# A nanobody against a bacterial DUF503 protein

The target was a bacterial protein containing DUF503, a domain of unknown function; the sequence used may be one domain of it. The site combined a helical surface with an adjacent strand, offering hydrophobic side chains, charged groups and backbone atoms.

Target sequence: MIIGLLTLDIFIPEAGSLKSKRFVIRSLKDRLAKFNVSVAEDANNLWQRTTISIVCVTNDTSHLYSTFEKIKNLVLSEASIEVLKMDIELL

Starting nanobody: QVQLVESGGGLVQAGGSLRLSCAASGFTGRIQTMWWYRQAPGKEREWVAAIVARNGNAWYADSVKGRFTISRDNAKNTVYLQMNSLKPEDTAVYYCNVDGNLRGGPVRQYWGQGTQVTVSA

In silico complex, binder last:
């Protein structure tokens, strides 16, 4: 049993309110829901920043990192956000 | 300007070994993750190995486990791929990919130009 954690520190350059921040993050979470992962957002009162934690549980190390590779490509290509920090660790 | 320069490709007989290198320059922030991809003619590009720069944790695609070893030298911002027990199906252009940032800027991914690896039967 392998547990992987991908942690993202995200900046949303065009968010002008908590409402527009929530809209952008909801859209990102919906796209992430297509992977076999659990996603949690660190709720805060900052308009343009948030932290997202993504967890994958599997018996197969290659599957875990293939999933994280796909998520990396998705989030680094997403025009509505900027990734300030990205960290991958095994738990 | 960020630059990735790959080297170490070539022609080798099956069962042989090669060591690829990728030197990254121009990062003024932090390199997060370093990857090796490969692409054979007529096929989609696929990742084969990756390493976290901070702690050295590494992972491999099933097709190369036990044969390939990724490593890094953080002082040189360089990632290596030691390829042992090479097979003809390992023939591909090998690409270096680095996730990193400039100071004050966002994480981006960067690609090298690729180095050809050819494994003859």
């Amino acid at each position: 049993m392998i547990i992987g954690l991908l942690t993202l520190d995200i900046f949303i350059p065009e968010a002008g309110s908590l409402k527009s921040k929530r809209f952008v993050i909801r859209s990102l979470k919906d796209r992430l829901a297509k992977f076999n992962v659990s996603v949690a957002e660190d709720a805060n009162n900052l308009w343009q920043r948030t932290t997202i934690s993504i967890v994958c549980v599997t018996n197969d190390t290659s599957h875990l990192y293939s999933t994280f590779e796909k998520i990396k490509n998705l989030v680094l290509s997403e025009a509505s956000i900027e990734v300030l920090k990205m960290d991958i660790e095994l738990l | 300007q960020v630059q990735l320069v790959e080297s170490g490709g070539g022609l080798v007989q099956a069962g042989g070994s090669l060591r690829l290198s990728c030197a990254a320059s121009g990062f003024t922030g932090r390199i997060q993750t370093m990857w090796w991809y490969r692409q054979a003619p007529g096929k989609e590009r696929e990742w084969v190995a990756a390493i976290v720069a901070r702690n050295g944790n590494a992972w491999y695609a099933d097709s190369v486990k036990g044969r390939f070893t990724i490593s890094r030298d953080n002082a040189k911002n360089t990632v290596y791929l030691q390829m042992n027990s090479l097979k003809p199906e390992d023939t591909a252009v090998y690409y270096c990919n680095v996730d990193g940032n400039l100071r004050g800027g966002p994480v981006r991914q960067y690609w090298g130009q690729g180095t050809q690896v050819t494994v003859s039967a």

All structures and outcomes described here were computed, and none was measured in an experiment. Residues are numbered sequentially along each chain, not by an antibody scheme. Mutations were always in the nanobody, and each variant was compared with its parent, the best design up to that point.

## The three CDR loops

Trp35Val + Pro106Asn, in CDR1 and CDR3, reduced predicted binding. The pair removed a large aromatic ring and a backbone-stiffening proline. Neither the starting design nor this variant could be placed reliably on the target, so no contacts explained the result.

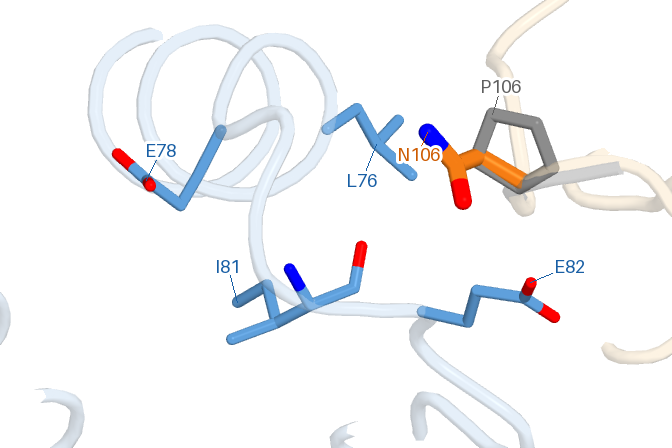
Pro106Asn near target Leu76, Glu78, Ile81 and Glu82, with the parent overlaid on the variant's pose; in close-ups the old side chain is gray, the new one orange and target residues blue. Each close-up shows one of several predicted models, with close polar atoms joined by dashes; the text counts only contacts that most of the models share.

With Asn57Arg, in CDR2, computed binding went down. A short neutral amide became a long, positively charged side chain, and the nanobody's placement stayed uncertain.

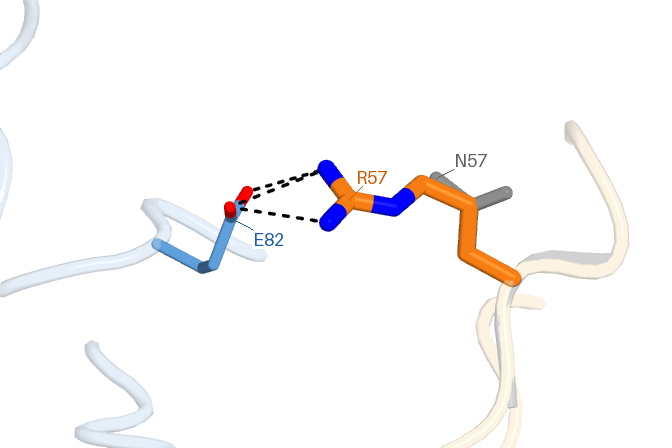
Asn57Arg near target Glu82, with the parent overlaid on the variant's pose.

Asn55Trp + Trp59Met was a poorer predicted binder. It added an indole ring at one CDR2 position and removed one from another, again without yielding a dependable complex to interpret.

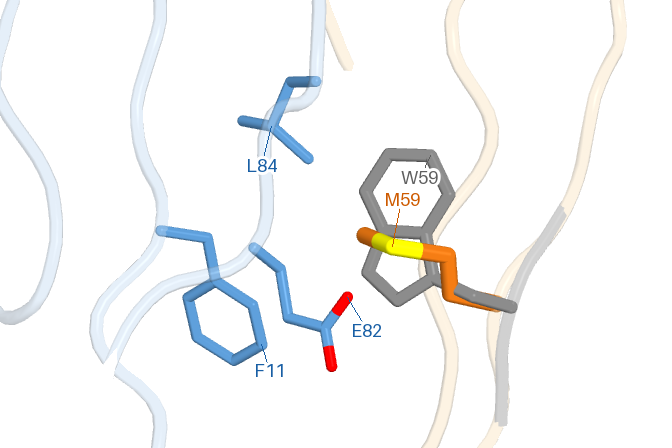
Trp59Met near target Phe11, Glu82 and Leu84, with the parent overlaid on the variant's pose.

Val107Ala was predicted to diminish binding. It trimmed two methyl groups from a CDR3 side chain, but with the docking unresolved, the loss could not be traced to a target residue.

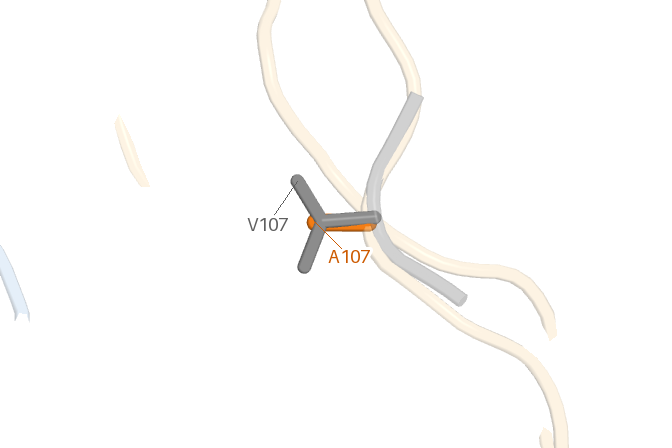
Val107Ala, with the parent overlaid on the variant's pose and no target residue close enough to draw.

Arg54Phe was expected to be a weaker binder. Exchanging a positive charge in CDR2 for an aromatic ring left the binding mode undefined, and the starting design remained the parent.

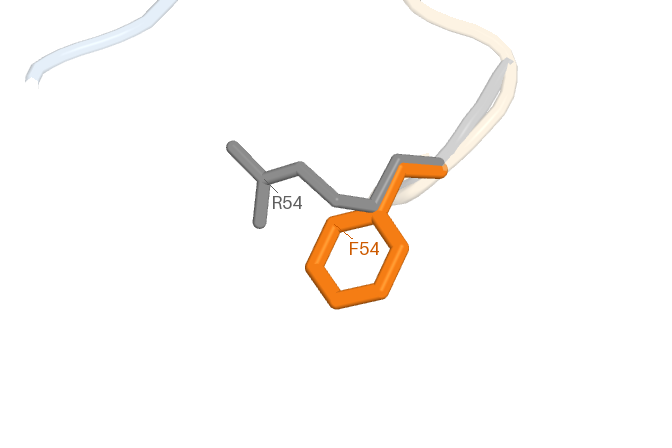
Arg54Phe, with the parent overlaid on the variant's pose and no target residue within drawing range.

## The target's strand and the loops around it

Gln32Trp, in CDR1, greatly improved predicted binding. With glutamine there had been no reliable complex, whereas the tryptophan lay against target Lys85, Met86 and Asp87 in a well-defined one. A broad, rigid indole can cover both backbone and the aliphatic parts of side chains, which probably gave the loop an anchor on the strand. This variant became the parent.

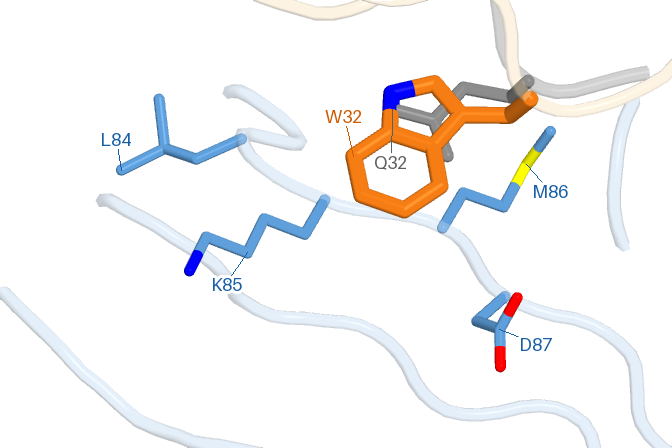
Gln32Trp beside target Leu84, Lys85, Met86 and Asp87.

Asn97Gly + Pro106Ala, both in CDR3, made a far poorer predicted binder. In the parent, Asn97 hydrogen-bonded to target Lys72 and Pro106 rested against target Glu82. Neither replacement kept a consistent contact, and the nanobody docked differently. Both mutations could also have loosened the loop, but their separate effects were unknown.

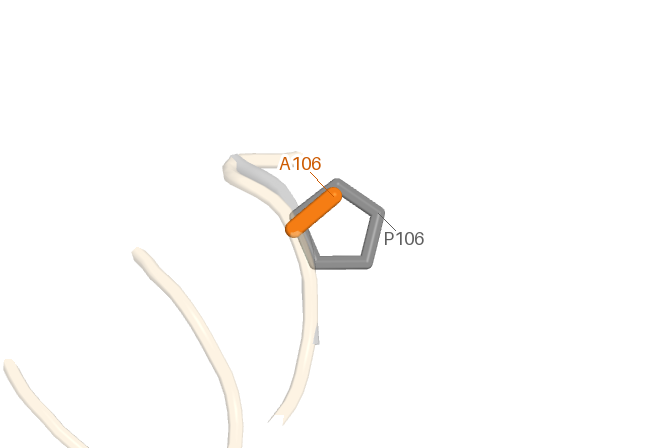
Pro106Ala, with the parent overlaid on the variant's pose and no target residue near enough to show.

Asn55Lys lowered computed binding. The CDR2 asparagine had only grazed target Ile88, while the lysine formed a salt bridge with target Glu89, so the contacts alone did not explain the decline. An exposed ion pair may return too little to pay for desolvating and ordering a flexible lysine.

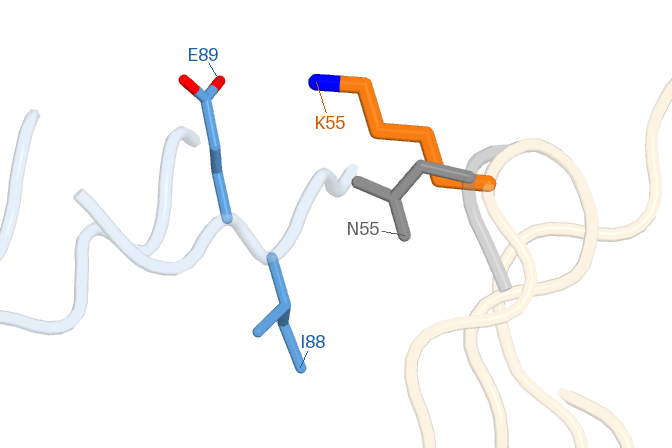
Asn55Lys beside target Ile88 and Glu89.

Predicted binding was also reduced by Asn101Gly, in CDR3. The asparagine's light contact with target Leu84 disappeared, although framework Trp47 gained a hydrogen bond to target Ser66. So small a lost contact suggested that glycine's added flexibility might also have mattered.

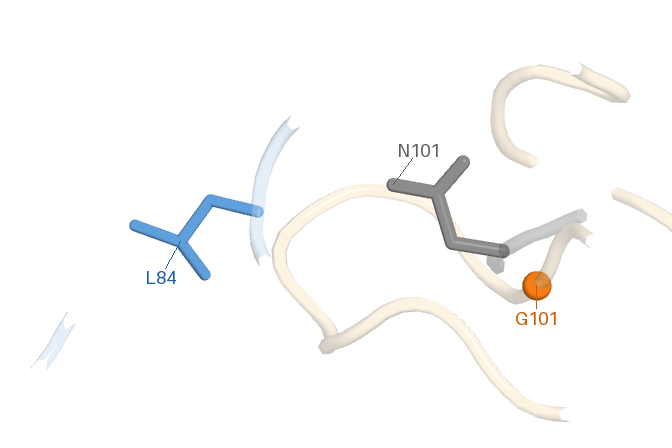
Asn101Gly beside target Leu84.

## Where the target's helix meets its strand

Asp99Asn, in CDR3, was predicted to boost binding. The aspartate had lain against target Lys72 and Met86 and formed a salt bridge with the lysine. Asparagine gave up that bridge, kept both packing contacts and added target Leu76, while framework Tyr37 gained a hydrogen bond to Lys72. Burying a carboxylate beside leucine and methionine is costly, so a neutral group of the same size plausibly suited this spot better. The mutation was carried forward alongside Trp32.

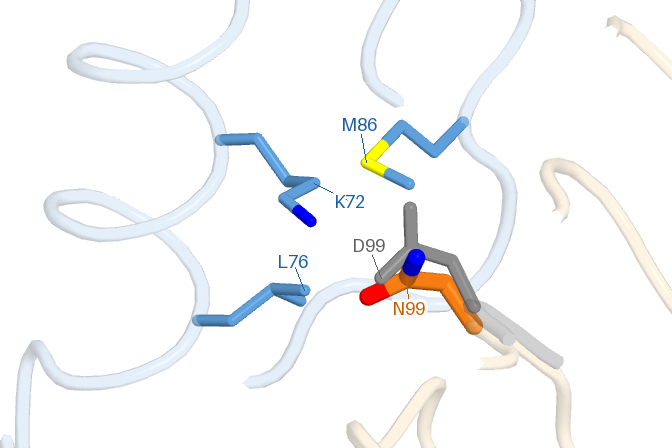
Asp99Asn among target Lys72, Leu76 and Met86.

With Trp35Phe, computed binding fell sharply. The CDR1 tryptophan had pressed against target Glu69 and Lys72 on the helix, and with phenylalanine the complex was no longer predicted reliably. Aromatic character alone was apparently insufficient; the indole's larger surface or its NH may have been needed.

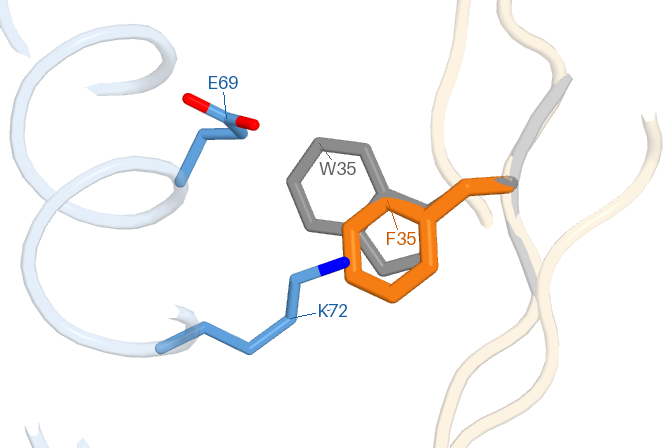
Trp35Phe near target Glu69 and Lys72, with the variant overlaid on the parent's pose.

Asn99Met was expected to be a much weaker binder. Methionine touched the same target residues as asparagine, namely Lys72, Leu76 and Met86, but the nanobody's Val107 lost target Leu76 and met target Lys85 instead. The longer side chain may have displaced this part of CDR3, though these changes only partly explained so large a drop.

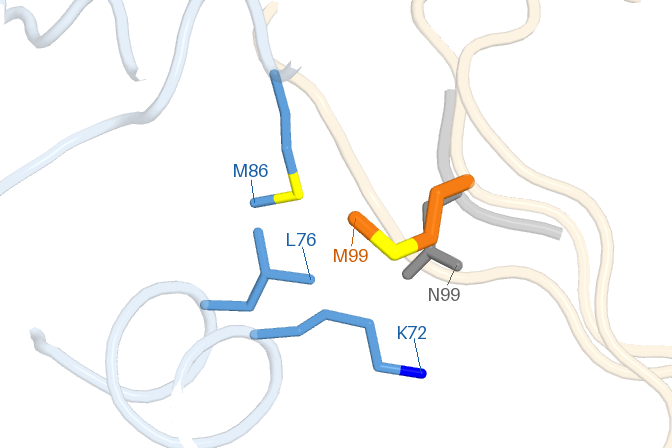
Asn99Met among target Lys72, Leu76 and Met86.

## The margins and center of the interface

Asn55Ser left predicted binding essentially unchanged, and the parent was retained. In this parent Asn55 hydrogen-bonded to the backbone of target Ile88, whereas serine made no lasting contact. The nanobody also lost Arg54's salt bridge to target Asp87, Asp62's hydrogen bond to target Ser62 and Asn99's contact with target Leu76. In return, Trp47 hydrogen-bonded to target Ser66 and Asn101 to the backbone of target Leu84. These gains and losses seemed to cancel, suggesting that Asn55's own hydrogen bond was dispensable.

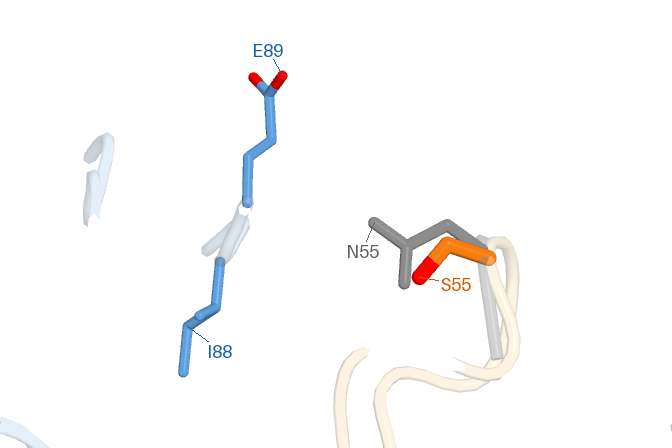
Asn55Ser beside target Ile88 and Glu89.

Gln109Asp, in CDR3, was predicted to diminish binding greatly. The glutamine had hydrogen-bonded to target Asn73 and lain against target Leu76; with aspartate, no dependable binding mode remained. Aspartate is shorter, has no side-chain hydrogen-bond donor and would put a charge beside the leucine, any of which could have contributed.

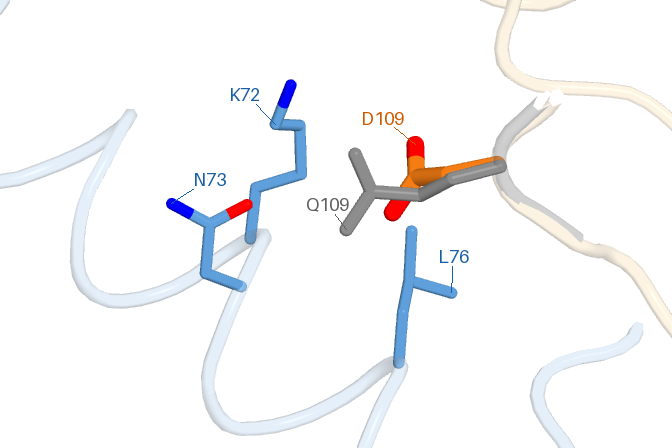
Gln109Asp near target Lys72, Asn73 and Leu76, with the variant overlaid on the parent's pose.

Asn99Tyr sent computed binding steeply down. Asparagine had fitted among target Lys72, Leu76 and Met86, but the tyrosine variant could not be docked with certainty. Taken with aspartate and methionine, this suggested that position 99 needed a side chain that was both compact and uncharged.

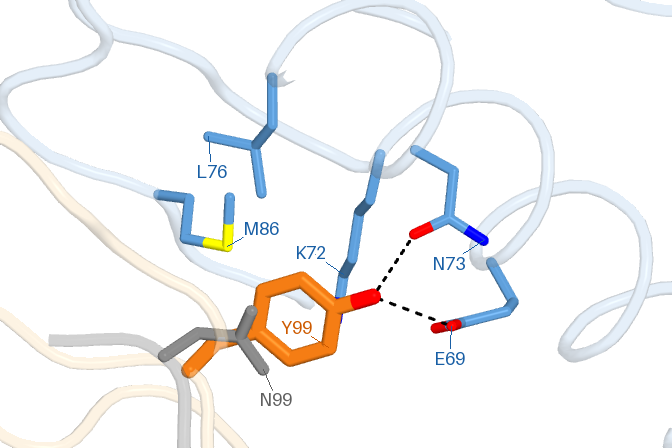
Asn99Tyr with target Glu69, Lys72, Asn73, Leu76 and Met86.

## CDR1 and CDR2 around target Met86 and Ile88

Trp32Asn + Val52Ser was a far poorer predicted binder. The indole's broad contact with target Lys85, Met86 and Asp87 gave way to a hydrogen bond to the Met86 backbone, and serine lost the CDR2 valine's contact with target Ile88. The nanobody's Arg30 also came close to the like-charged target Lys85. Its Trp47 gained a hydrogen bond to target Ser66, while its Asp62 lost one to target Ser62. Small polar groups probably could not replace the lost nonpolar surface, although neither mutation was tested alone.

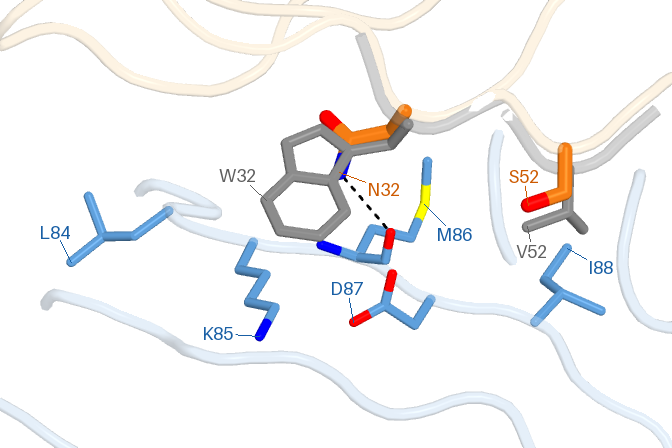
Trp32Asn + Val52Ser along target Leu84, Lys85, Met86, Asp87 and Ile88.

Trp59Arg, in CDR2, greatly reduced predicted binding. The tryptophan had spanned target Tyr65 on the helix and Ile88 on the strand, and with arginine the nanobody's placement became uncertain. A flexible, charged side chain was probably a poor substitute for a flat ring on this hydrophobic patch.

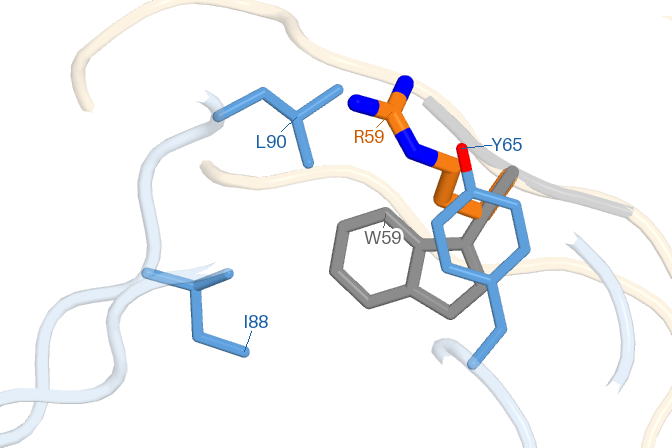
Trp59Arg near target Tyr65, Ile88 and Leu90, with the variant overlaid on the parent's pose.

Val52Ile + Ala53Val, both in CDR2, was expected to be a stronger binder. Isoleucine kept valine's contact with target Ile88, while position 53 had no consistent target contact before or after. Elsewhere, the nanobody's Trp59 reached target Phe68 and its Asn101 hydrogen-bonded to the backbone of target Leu84, though its Trp47 lost contact with target Ser66. The extra nonpolar bulk may have filled space near Ile88 or steadied the loop, but neither mutation could be credited individually. Both passed into the new parent.

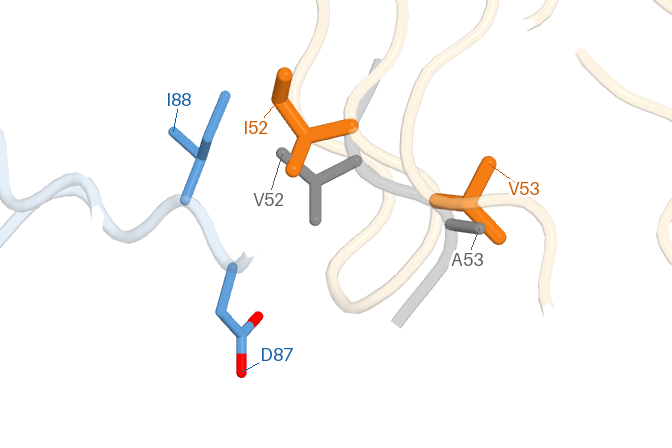
Val52Ile + Ala53Val beside target Asp87 and Ile88.

Thr33Arg + Asn57Leu lowered computed binding by a wide margin. Thr33, in CDR1, had lightly brushed target Lys72, Met86 and Ile88, and Asn57, in CDR2, had just reached target Leu90. The variant had no reliable pose. Arginine may have been too large for that spot or repelled by Lys72, but a contribution from the leucine could not be excluded.

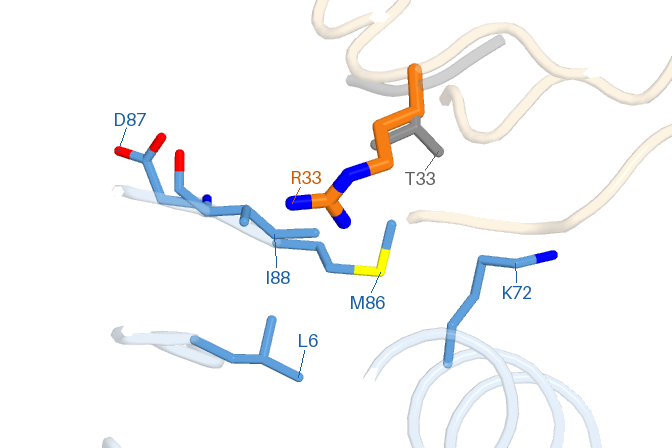
Thr33Arg near target Leu6, Lys72, Met86, Asp87 and Ile88, with the variant overlaid on the parent's pose.

## The interface as a whole

The best design carried Gln32Trp + Val52Ile + Ala53Val + Asp99Asn. It was a far better predicted binder than the starting nanobody, and its interface was modelled with confidence.

Final nanobody: QVQLVESGGGLVQAGGSLRLSCAASGFTGRIWTMWWYRQAPGKEREWVAAIIVRNGNAWYADSVKGRFTISRDNAKNTVYLQMNSLKPEDTAVYYCNVNGNLRGGPVRQYWGQGTQVTVSA

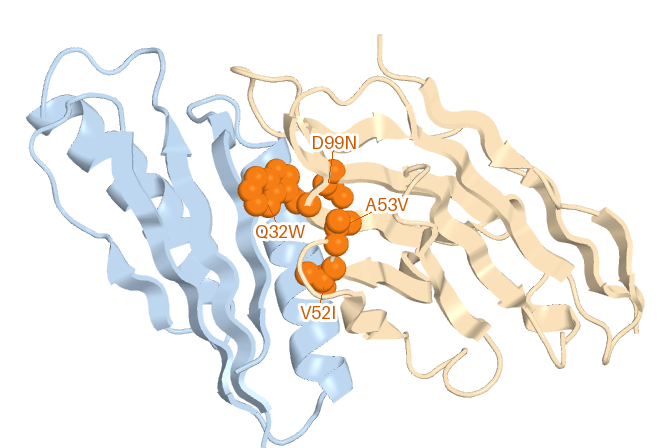
The whole final complex, with the target in pale blue, the nanobody in pale orange and the side chains that differ from the start as orange spheres.

The predictions favored a nanobody that covered helix and strand together with three tryptophans: Trp32 on target Lys85 to Asp87, Trp35 on target Glu69 and Lys72, and Trp59 on target Tyr65, Phe68 and Ile88. Beside Ile88, they favored a branched hydrophobic residue at position 52, with isoleucine doing best when paired with Val53.

In CDR3 they favored neutral amides. Asn97 hydrogen-bonded to target Lys72, the compact Asn99 sat against target Leu76 and Met86, Asn101 bonded to the backbone of target Leu84, and Gln109 bonded to target Lys72 and Asn73. Pro106 rested on target Glu82, while Val107 touched target Leu76, Val83 and Leu84 and made a backbone-to-backbone hydrogen bond with Val83.

Other nanobody contacts completed the model but were never tested by mutation in this pose. Arg54 formed salt bridges with target Asp87 and Glu89, and framework Tyr37, Trp47 and Asp62 met the helical surface.

The predictions argued against shrinking the three tryptophans, placing charge at 59, 99 or 109, enlarging position 99, or introducing glycine at the CDR3 positions tried. Position 55 tolerated serine but fared worse with lysine. At both 55 and 99, the models preferred a small neutral side chain to one that formed a salt bridge.